Q: What surface does this antibody Fv cover on its target, a nucleotidyltransferase domain protein from Tepidimonas?

The target sequence is: MLGAVLRYEVESMDRDDILDTLRRQRALLAERFGVRAIALFGSQARGDATPSSDIDLLVELDPAHRTLRNYFQLRDHLQQALGSPVDMSTPDALKPAIRHRVQSEAIYA

The starting Fv is: VH: QVQLVQSGAEVKKPGASVKVSCKASGYTFTDGYIHWVRQAPGQGLEWMGYISPKGGKAKYNEKFKGKATMTSDTSASTAYMELSSLRSDDTAVYYCARHSDSDYNGLAYWGQGTTVTVSS VL: DIVMTQSPSTLSASVGDRVTITCKASQSIILLLAWYQQKPGKAPKLLISDADFLQSGVPSRFSGSGSGTEFTLTISSLQPDDFATYFCQQDSGGRFTFGQGTKLEIK

Predicted structure:
């Protein structure tokens, strides 16, 4: 466990790395997956993530791409690009109780 | 236009160190990561790592940890890579490179390369 | 730890030929692949990003395809300027790996 944690910490992206990666891919994300906007939130955005933390992404899709197939293809792509598990949410899927917190901490790419 | 200009060729003895510079122009230096790539004579390309000028944070290919140190000087718009404890198999051309300004991946801008020769 | 394997290592061809170079990843990289051209004494030149996106100023005879683990670079009608070494490169997790290169020589 300790050795795996040390290797994971050295290889994981920090907040700036994640945002750089998402910004470099904006055209690809729009053209291939219909992404209108994408933001980082949660522990990665706040700067209190651990090596085991998922990457929380808020994703807005155009209507033609709001399918299960596209959702999983996009998630798989983002997980590969970022090198960590990704948890994607849409603005409509946010529970009212957490919507303000997510929006206040979200950092758009 | 984005331009990366590297320092000149170096000839070193085994055990010495060398510091290669990469001066950037044509963009805001803190907006882009600088990658370092080496190419030994007659060999392919090998990614060494990158430096984020905004935070001064470097990340390394495991192979080059302890060999390479990547830094930057924001006031001079310059990235540096220092190689320590040089051996003959460190002889190579060393490139700095940067992603394009567009929203696509790939290293679009490259320095001219710095040849480092290690011989006794 | 993703290994990129190119084939062939050397390719001899004539002006006007259609040329295909392949690149295989040891695990899926989805679309995270770039192609570069390098001439002797020069830095690499980015040709294609994200498997099939042609860079500005690159002739339309160059094209890329593939996803997952297998990718191809195609030159539809080889020109004298195209004799060079070609590299693929993966970009997963912010860590880059280059293929070993394919040298394209005049027959």
């Amino acid at each position: 466990m300790l050795g795996a944690v040390l290797r994971y910490e050295v290889e994981s992206m920090d907040r700036d790395d994640i945002l750089d990666t998402l910004r470099r891919q904006r055209a690809l994300l729009a053209e291939r997956f219909g992404v209108r906007a994408i933001a980082l939130f949660g522990s990665q955005a706040r700067g209190d993530a651990t090596p085991s933390s998922d990457i929380d992404l808020l994703v807005e899709l155009d209507p033609a791409h709001r399918t299960l197939r596209n959702y999983f293809q996009l998630r798989d792509h983002l997980q590969q690009a970022l090198g960590s598990p990704v948890d994607m949410s849409t603005p409509d899927a946010l529970k009212p109780a957490i919507r303000h917190r997510v929006q206040s901490e979200a950092i758009y790419a | 236009q984005v331009q990366l200009v590297q320092s000149g060729a170096e000839v070193k003895k085994p055990g010495a160190s060398v510091k290669v510079s990469c001066k950037a122009s044509g963009y805001t230096f803190t907006d882009g990561y600088i990658h370092w790539v080496r190419q030994a004579p007659g060999q392919g390309l090998e990614w060494m790592g990158y430096i984020s000028p905004k935070g001064g944070k470097a990340k390394y290919n495991e192979k080059f940890k302890g060999k390479a140190t990547m830094t930057s000087d924001t006031s001079a718009s310059t990235a540096y890579m220092e190689l320590s404890s040089l051996r003959s198999d460190d002889t190579a051309v060393y490139y700095c490179a940067r992603h394009s300004d567009s929203d696509y991946n790939g290293l679009a801008y490259w320095g001219q390369g710095t040849t480092v020769t290690v011989s006794s | 730890d993703i290994v990129m394997t190119q084939s062939p290592s050397t390719l001899s061809a004539s002006v006007g030929d259609r040329v295909t170079i392949t690149c295989k990843a040891s695990q899926s990289i989805i679309l995270l692949l770039a192609w570069y051209q390098q001439k002797p004494g020069k830095a690499p030149k980015l040709l294609i990003s994200d498997a099939d996106f042609l860079q500005s100023g690159v002739p339309s005879r160059f094209s890329g395809s593939g996803s997952g683990t297998e990718f191809t670079l195609t030159i539809s009608s080889l020109q004298p300027d195209d004799f060079a070494t070609y590299f693929c490169q993966q970009d997963s997790g912010g860590r880059f790996t280059f293929g070993q290169g394919t040298k394209l020589e005049i027959k």

A: It covers a mostly helical patch. VH meets an acidic stretch around target D14, D17 and D20, VL lies over target L28, R32, H77, Q80 and A81, and both chains reach target R24. Numbering runs sequentially along each chain, and residues without a VH or VL label belong to the target. All structures and binding changes here are computed predictions, with no measurement behind them.

Q: With the starting design as the running best, what does VL L31Y do?

A: It is predicted to weaken binding greatly. The leucine rests against target R32, and with tyrosine the complex has no reliable modelled arrangement. The ring may be too bulky for this spot, though that is an inference.

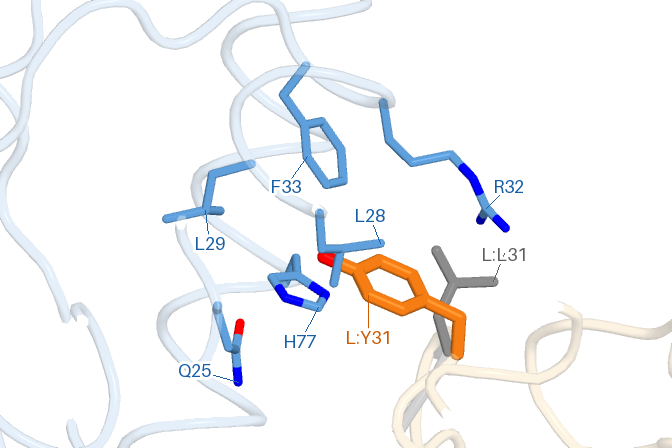
VL L31Y is laid onto the earlier pose near target L28, R32 and H77, with the old side chain gray, the new one orange and target residues blue. The close-ups each come from a single predicted structure, whose polar contacts are dashed; the text counts only contacts that most of the models share.

Q: And next door, VL L32W?

A: This candidate is predicted to bind far more weakly. VL L32 nestles against target H77, Q80 and A81. Tryptophan gives no trustworthy pose, plausibly because its double ring needs more room than that helix face allows.

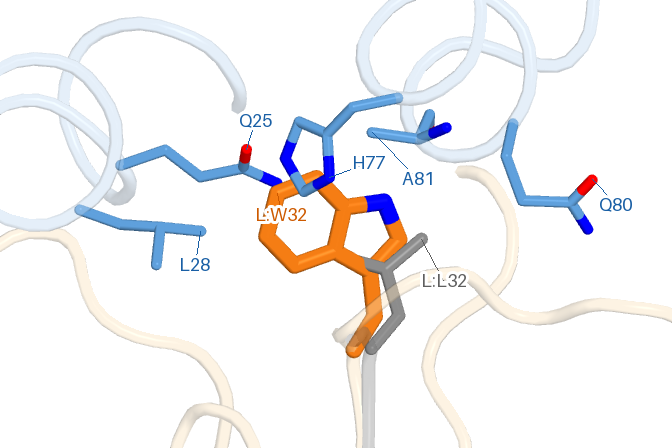
VL L32W is overlaid on the earlier pose beside target H77, Q80 and A81.

Q: How does VL L32M fare?

A: It is computed to be strongly unfavorable. Nothing dependable can be said about what replaces the leucine's packing on H77, Q80 and A81. Methionine is similar in size but unbranched and more flexible, which suggests that shape matters here as well as bulk.

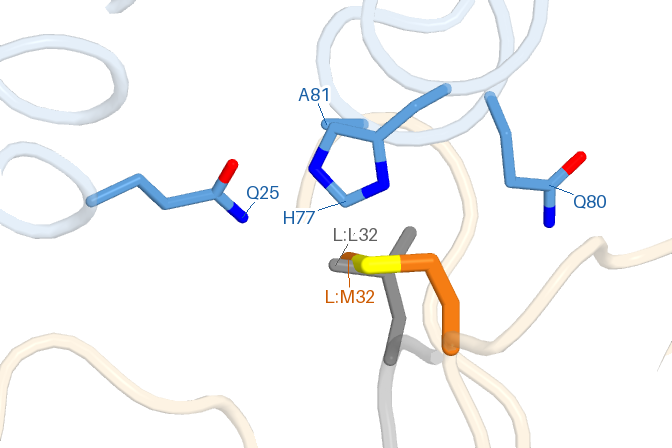
VL L32M is shown with target Q25, H77, Q80 and A81.

Q: What about VL S92D?

A: The edit is predicted to be very harmful. The serine sits against target Q80 and hydrogen-bonds to it, while the aspartate candidate cannot be placed with confidence. Aspartate lacks serine's hydroxyl donor and adds a charge that may be costly to bury.

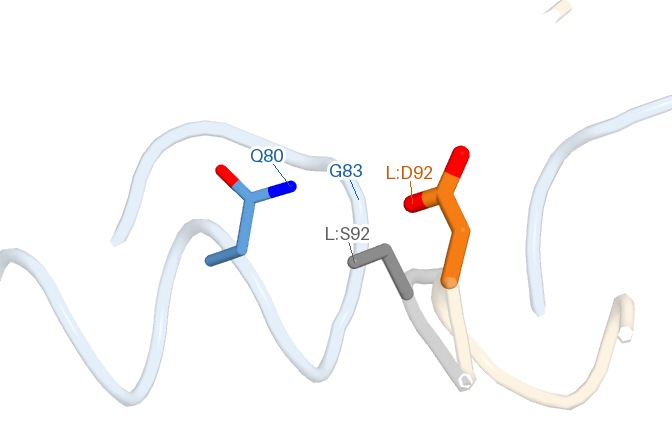
VL S92D is superimposed on the earlier pose near target Q80 and G83.

Q: What happens with VL I30S?

A: It is predicted to strengthen binding greatly, and this candidate becomes the running best. Isoleucine leans on target D76, H77 and Q80. Serine stays against H77 and forms a hydrogen bond to it, while VL L31 gains contact with target L28. A compact side chain probably suits this polar patch better than a branched hydrocarbon, letting the loop settle.

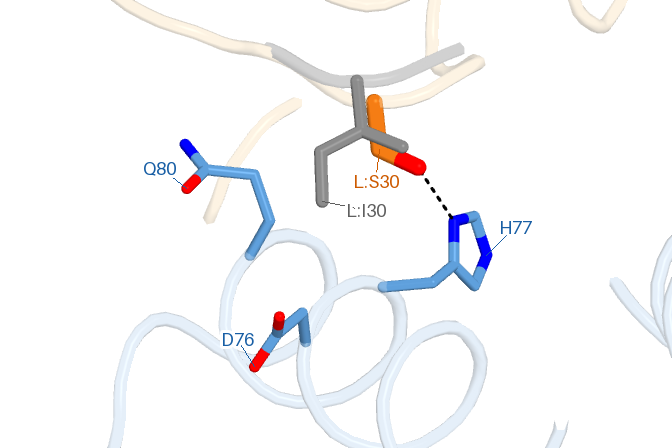
VL I30S appears beside target D76, H77 and Q80.

Q: On the other chain, what does VH Y50P do?

A: The candidate is predicted to bind more tightly, so the edit joins VL I30S in the running best. Tyrosine's hydrogen bond to target D17 disappears, and proline makes no lasting contact with the target. However, VH Y33 gains a hydrogen bond to the backbone of target D16, so the benefit may be indirect.

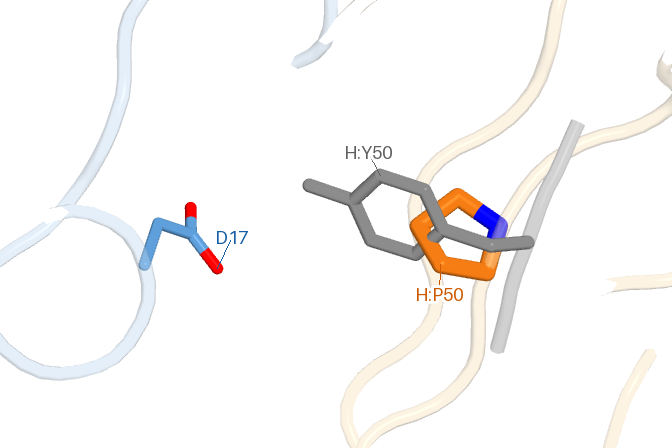
VH Y50P is shown with target D17.

Q: What is the outcome of VL D91A?

A: It is predicted to weaken binding severely. The aspartate forms a salt bridge with target R24, and with alanine no convincing bound structure emerges. The likely cost is leaving an arginine in the middle of the interface without its countercharge.

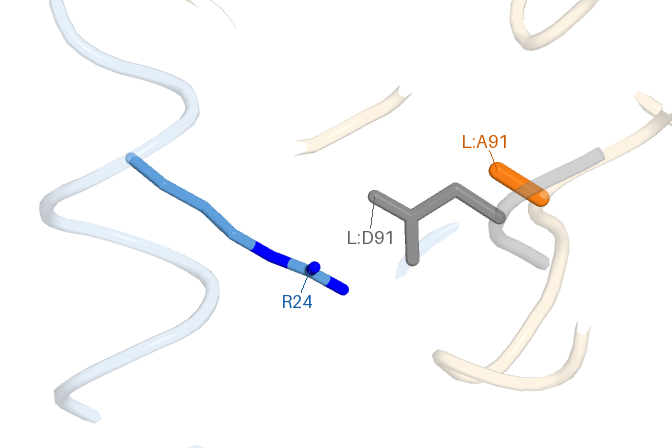
VL D91A is drawn next to target R24.

Q: And VL R95I?

A: That edit is predicted to be harmless but no real help, so the running best stands. Arginine only grazes target V10, whereas isoleucine packs against target Y8. Meanwhile VH Y33 loses its bond to the D16 backbone, and the gain and loss may cancel.

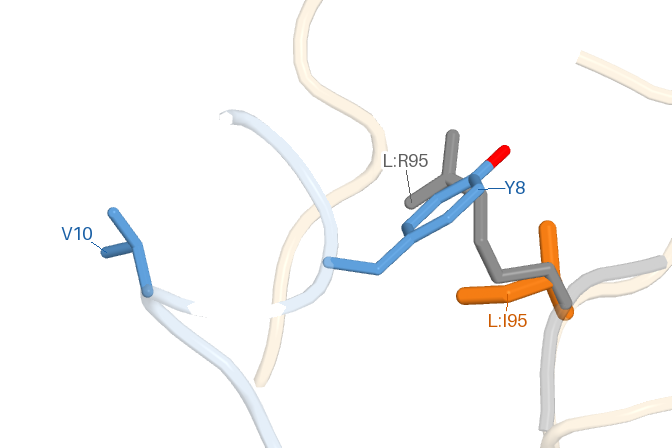
VL R95I is seen with target Y8 and V10.

Q: How does VL L32V compare?

A: It is computed to be unfavorable and is not kept. Where leucine packs against H77, Q80 and A81, the shorter valine merely brushes Q25, H77 and A81. VL S92 and the backbone of VL G93 also lose their hydrogen bonds to Q80, suggesting that leucine's reach helps seat the neighboring loop.

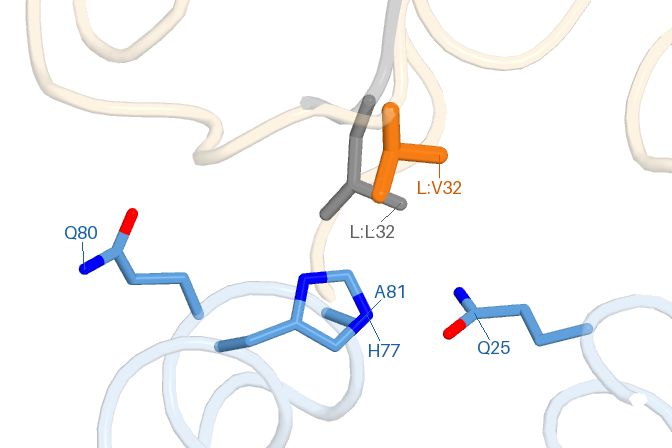
VL L32V is pictured among target Q25, H77, Q80 and A81.

Q: What does VL L32Y give?

A: It is predicted to bind much more weakly than the running best. The leucine's fit against H77, Q80 and A81 gives way to an uncertain pose. As with tryptophan, an aromatic ring is probably too large.

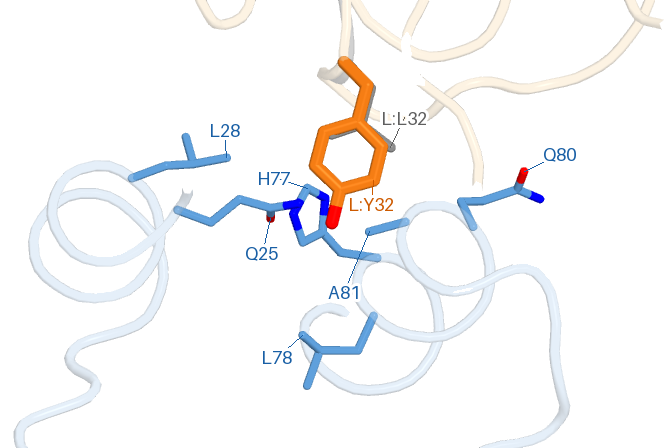
VL L32Y is laid over the earlier pose near target Q25, H77, Q80 and A81.

Q: What about VH S52N?

A: This edit is predicted to be helpful and is carried into the running best. Serine has no persistent contact with the target, but asparagine hydrogen-bonds to target D16. Its longer side chain presumably brings an amide donor within reach of the acidic stretch. Across the interface, VL S92 also picks up packing against Q80.

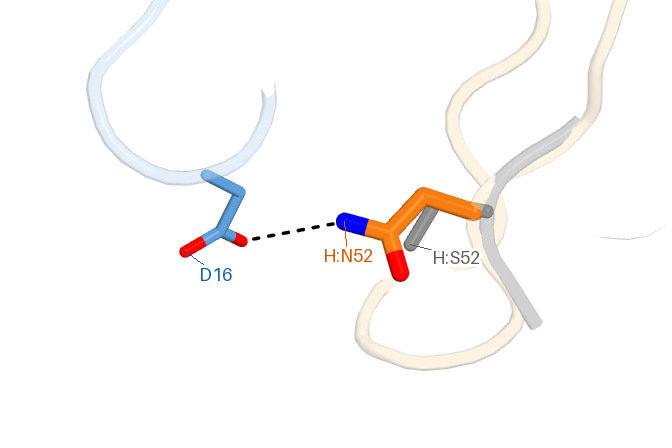
VH S52N is shown beside target D16.

Q: In that setting, what does the reversal VH P50Y do?

A: It is predicted to leave binding about the same, so proline stays. Proline has no steady target partner, and the restored tyrosine only skims D17, without its earlier hydrogen bond. Proline's advantage therefore seems to depend on context, fading once VH N52 is present. The contacts do not say why.

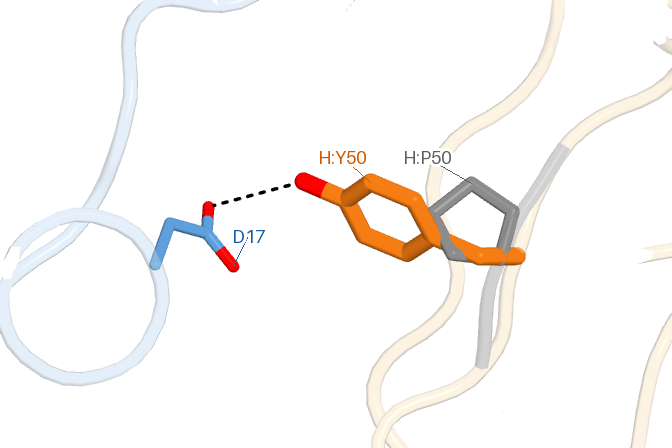
VH P50Y appears with target D17.

Q: How does VL L31D turn out?

A: It is computed to be highly unfavorable. In the running best, this leucine lies against target L28 and R32, and the aspartate candidate finds no credible pose. Aspartate could in principle pair with the arginine, but this result and the tyrosine one suggest a need for moderately sized, nonpolar packing.

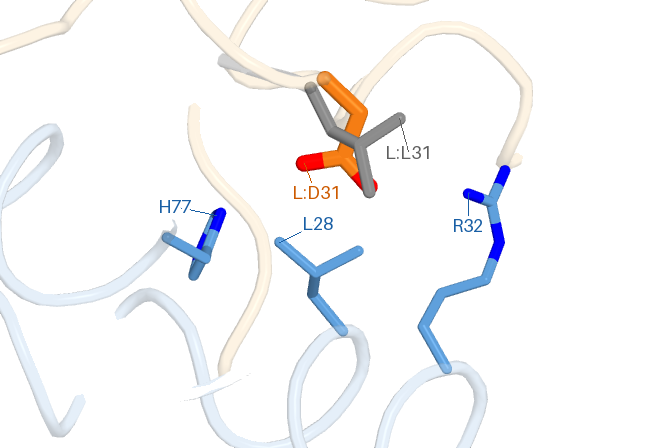
VL L31D is placed on the earlier pose with target L28, R32 and H77.

Q: What follows from VH D103Q?

A: The edit is computed to be neutral and is not adopted. Glutamine gives up the salt bridge with target R26, yet still rests on that residue and keeps the backbone hydrogen bond with A27. This charge pair appears dispensable, unlike the one at R24.

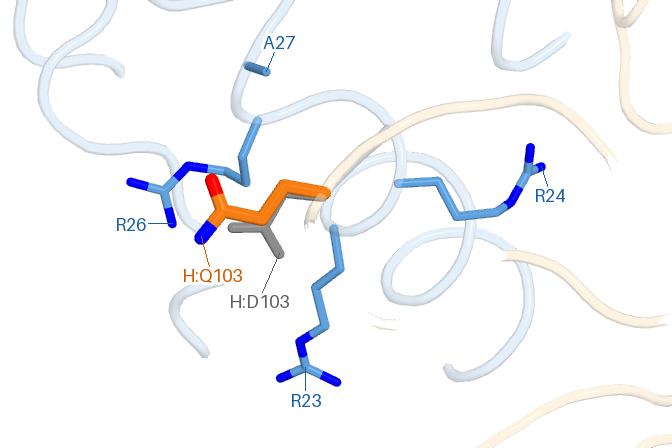
VH D103Q is drawn with target R23, R24, R26 and A27.

Q: And VL S30P?

A: It is predicted to bind about as tightly as the running best, which keeps its serine. Proline loses the hydrogen bond to H77 but extends the packing from H77 and Q80 to A81. Nearby, VL S28 gains a hydrogen bond to Q80, the VL L31 backbone bonds to H77, and VL L32 trades Q80 for Q25, while VL S92 loses its bond and packing with Q80. These shifts seem to balance, so the earlier gain may owe more to removing isoleucine than to adding a hydroxyl.

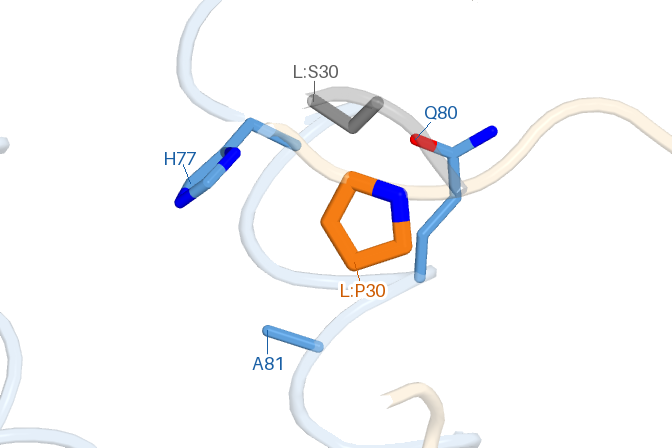
VL S30P is shown against target H77, Q80 and A81.

Q: Which candidate ranks highest overall?

A: The one carrying VL I30S, VH Y50P and VH S52N. It is predicted to bind far more tightly than the start, with a confidently modelled interface.

Its sequence is: VH: QVQLVQSGAEVKKPGASVKVSCKASGYTFTDGYIHWVRQAPGQGLEWMGPINPKGGKAKYNEKFKGKATMTSDTSASTAYMELSSLRSDDTAVYYCARHSDSDYNGLAYWGQGTTVTVSS VL: DIVMTQSPSTLSASVGDRVTITCKASQSISLLLAWYQQKPGKAPKLLISDADFLQSGVPSRFSGSGSGTEFTLTISSLQPDDFATYFCQQDSGGRFTFGQGTKLEIK

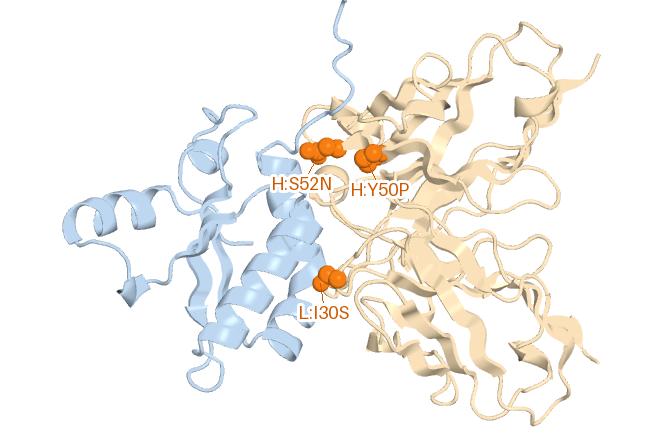
The whole final complex has the target in pale blue and the binder in pale orange, with VL I30S, VH Y50P and VH S52N as orange spheres.

Q: So what does this target want from a binder?

A: The predictions favor leucines at VL 31 and VL 32, the first against target L28 and R32, the second against H77, Q80 and A81. They also favor aspartate at VL 91 to pair with R24, serine at VL 92 to bond with Q80, and a compact residue, serine or proline, at VL 30.

Along the acidic stretch, they favor a donor such as asparagine at VH 52 to reach D16. VH Y33, VH K57 and VH K59 supply further modelled hydrogen bonds and salt bridges there, though no edit tests them. There is more latitude at VH 103, at VL 95 and, with VH N52 present, at VH 50.

They argue against aromatic rings at either VL leucine, methionine or valine at VL 32, aspartate at VL 31 or VL 92, isoleucine at VL 30, and removing the charge that faces R24.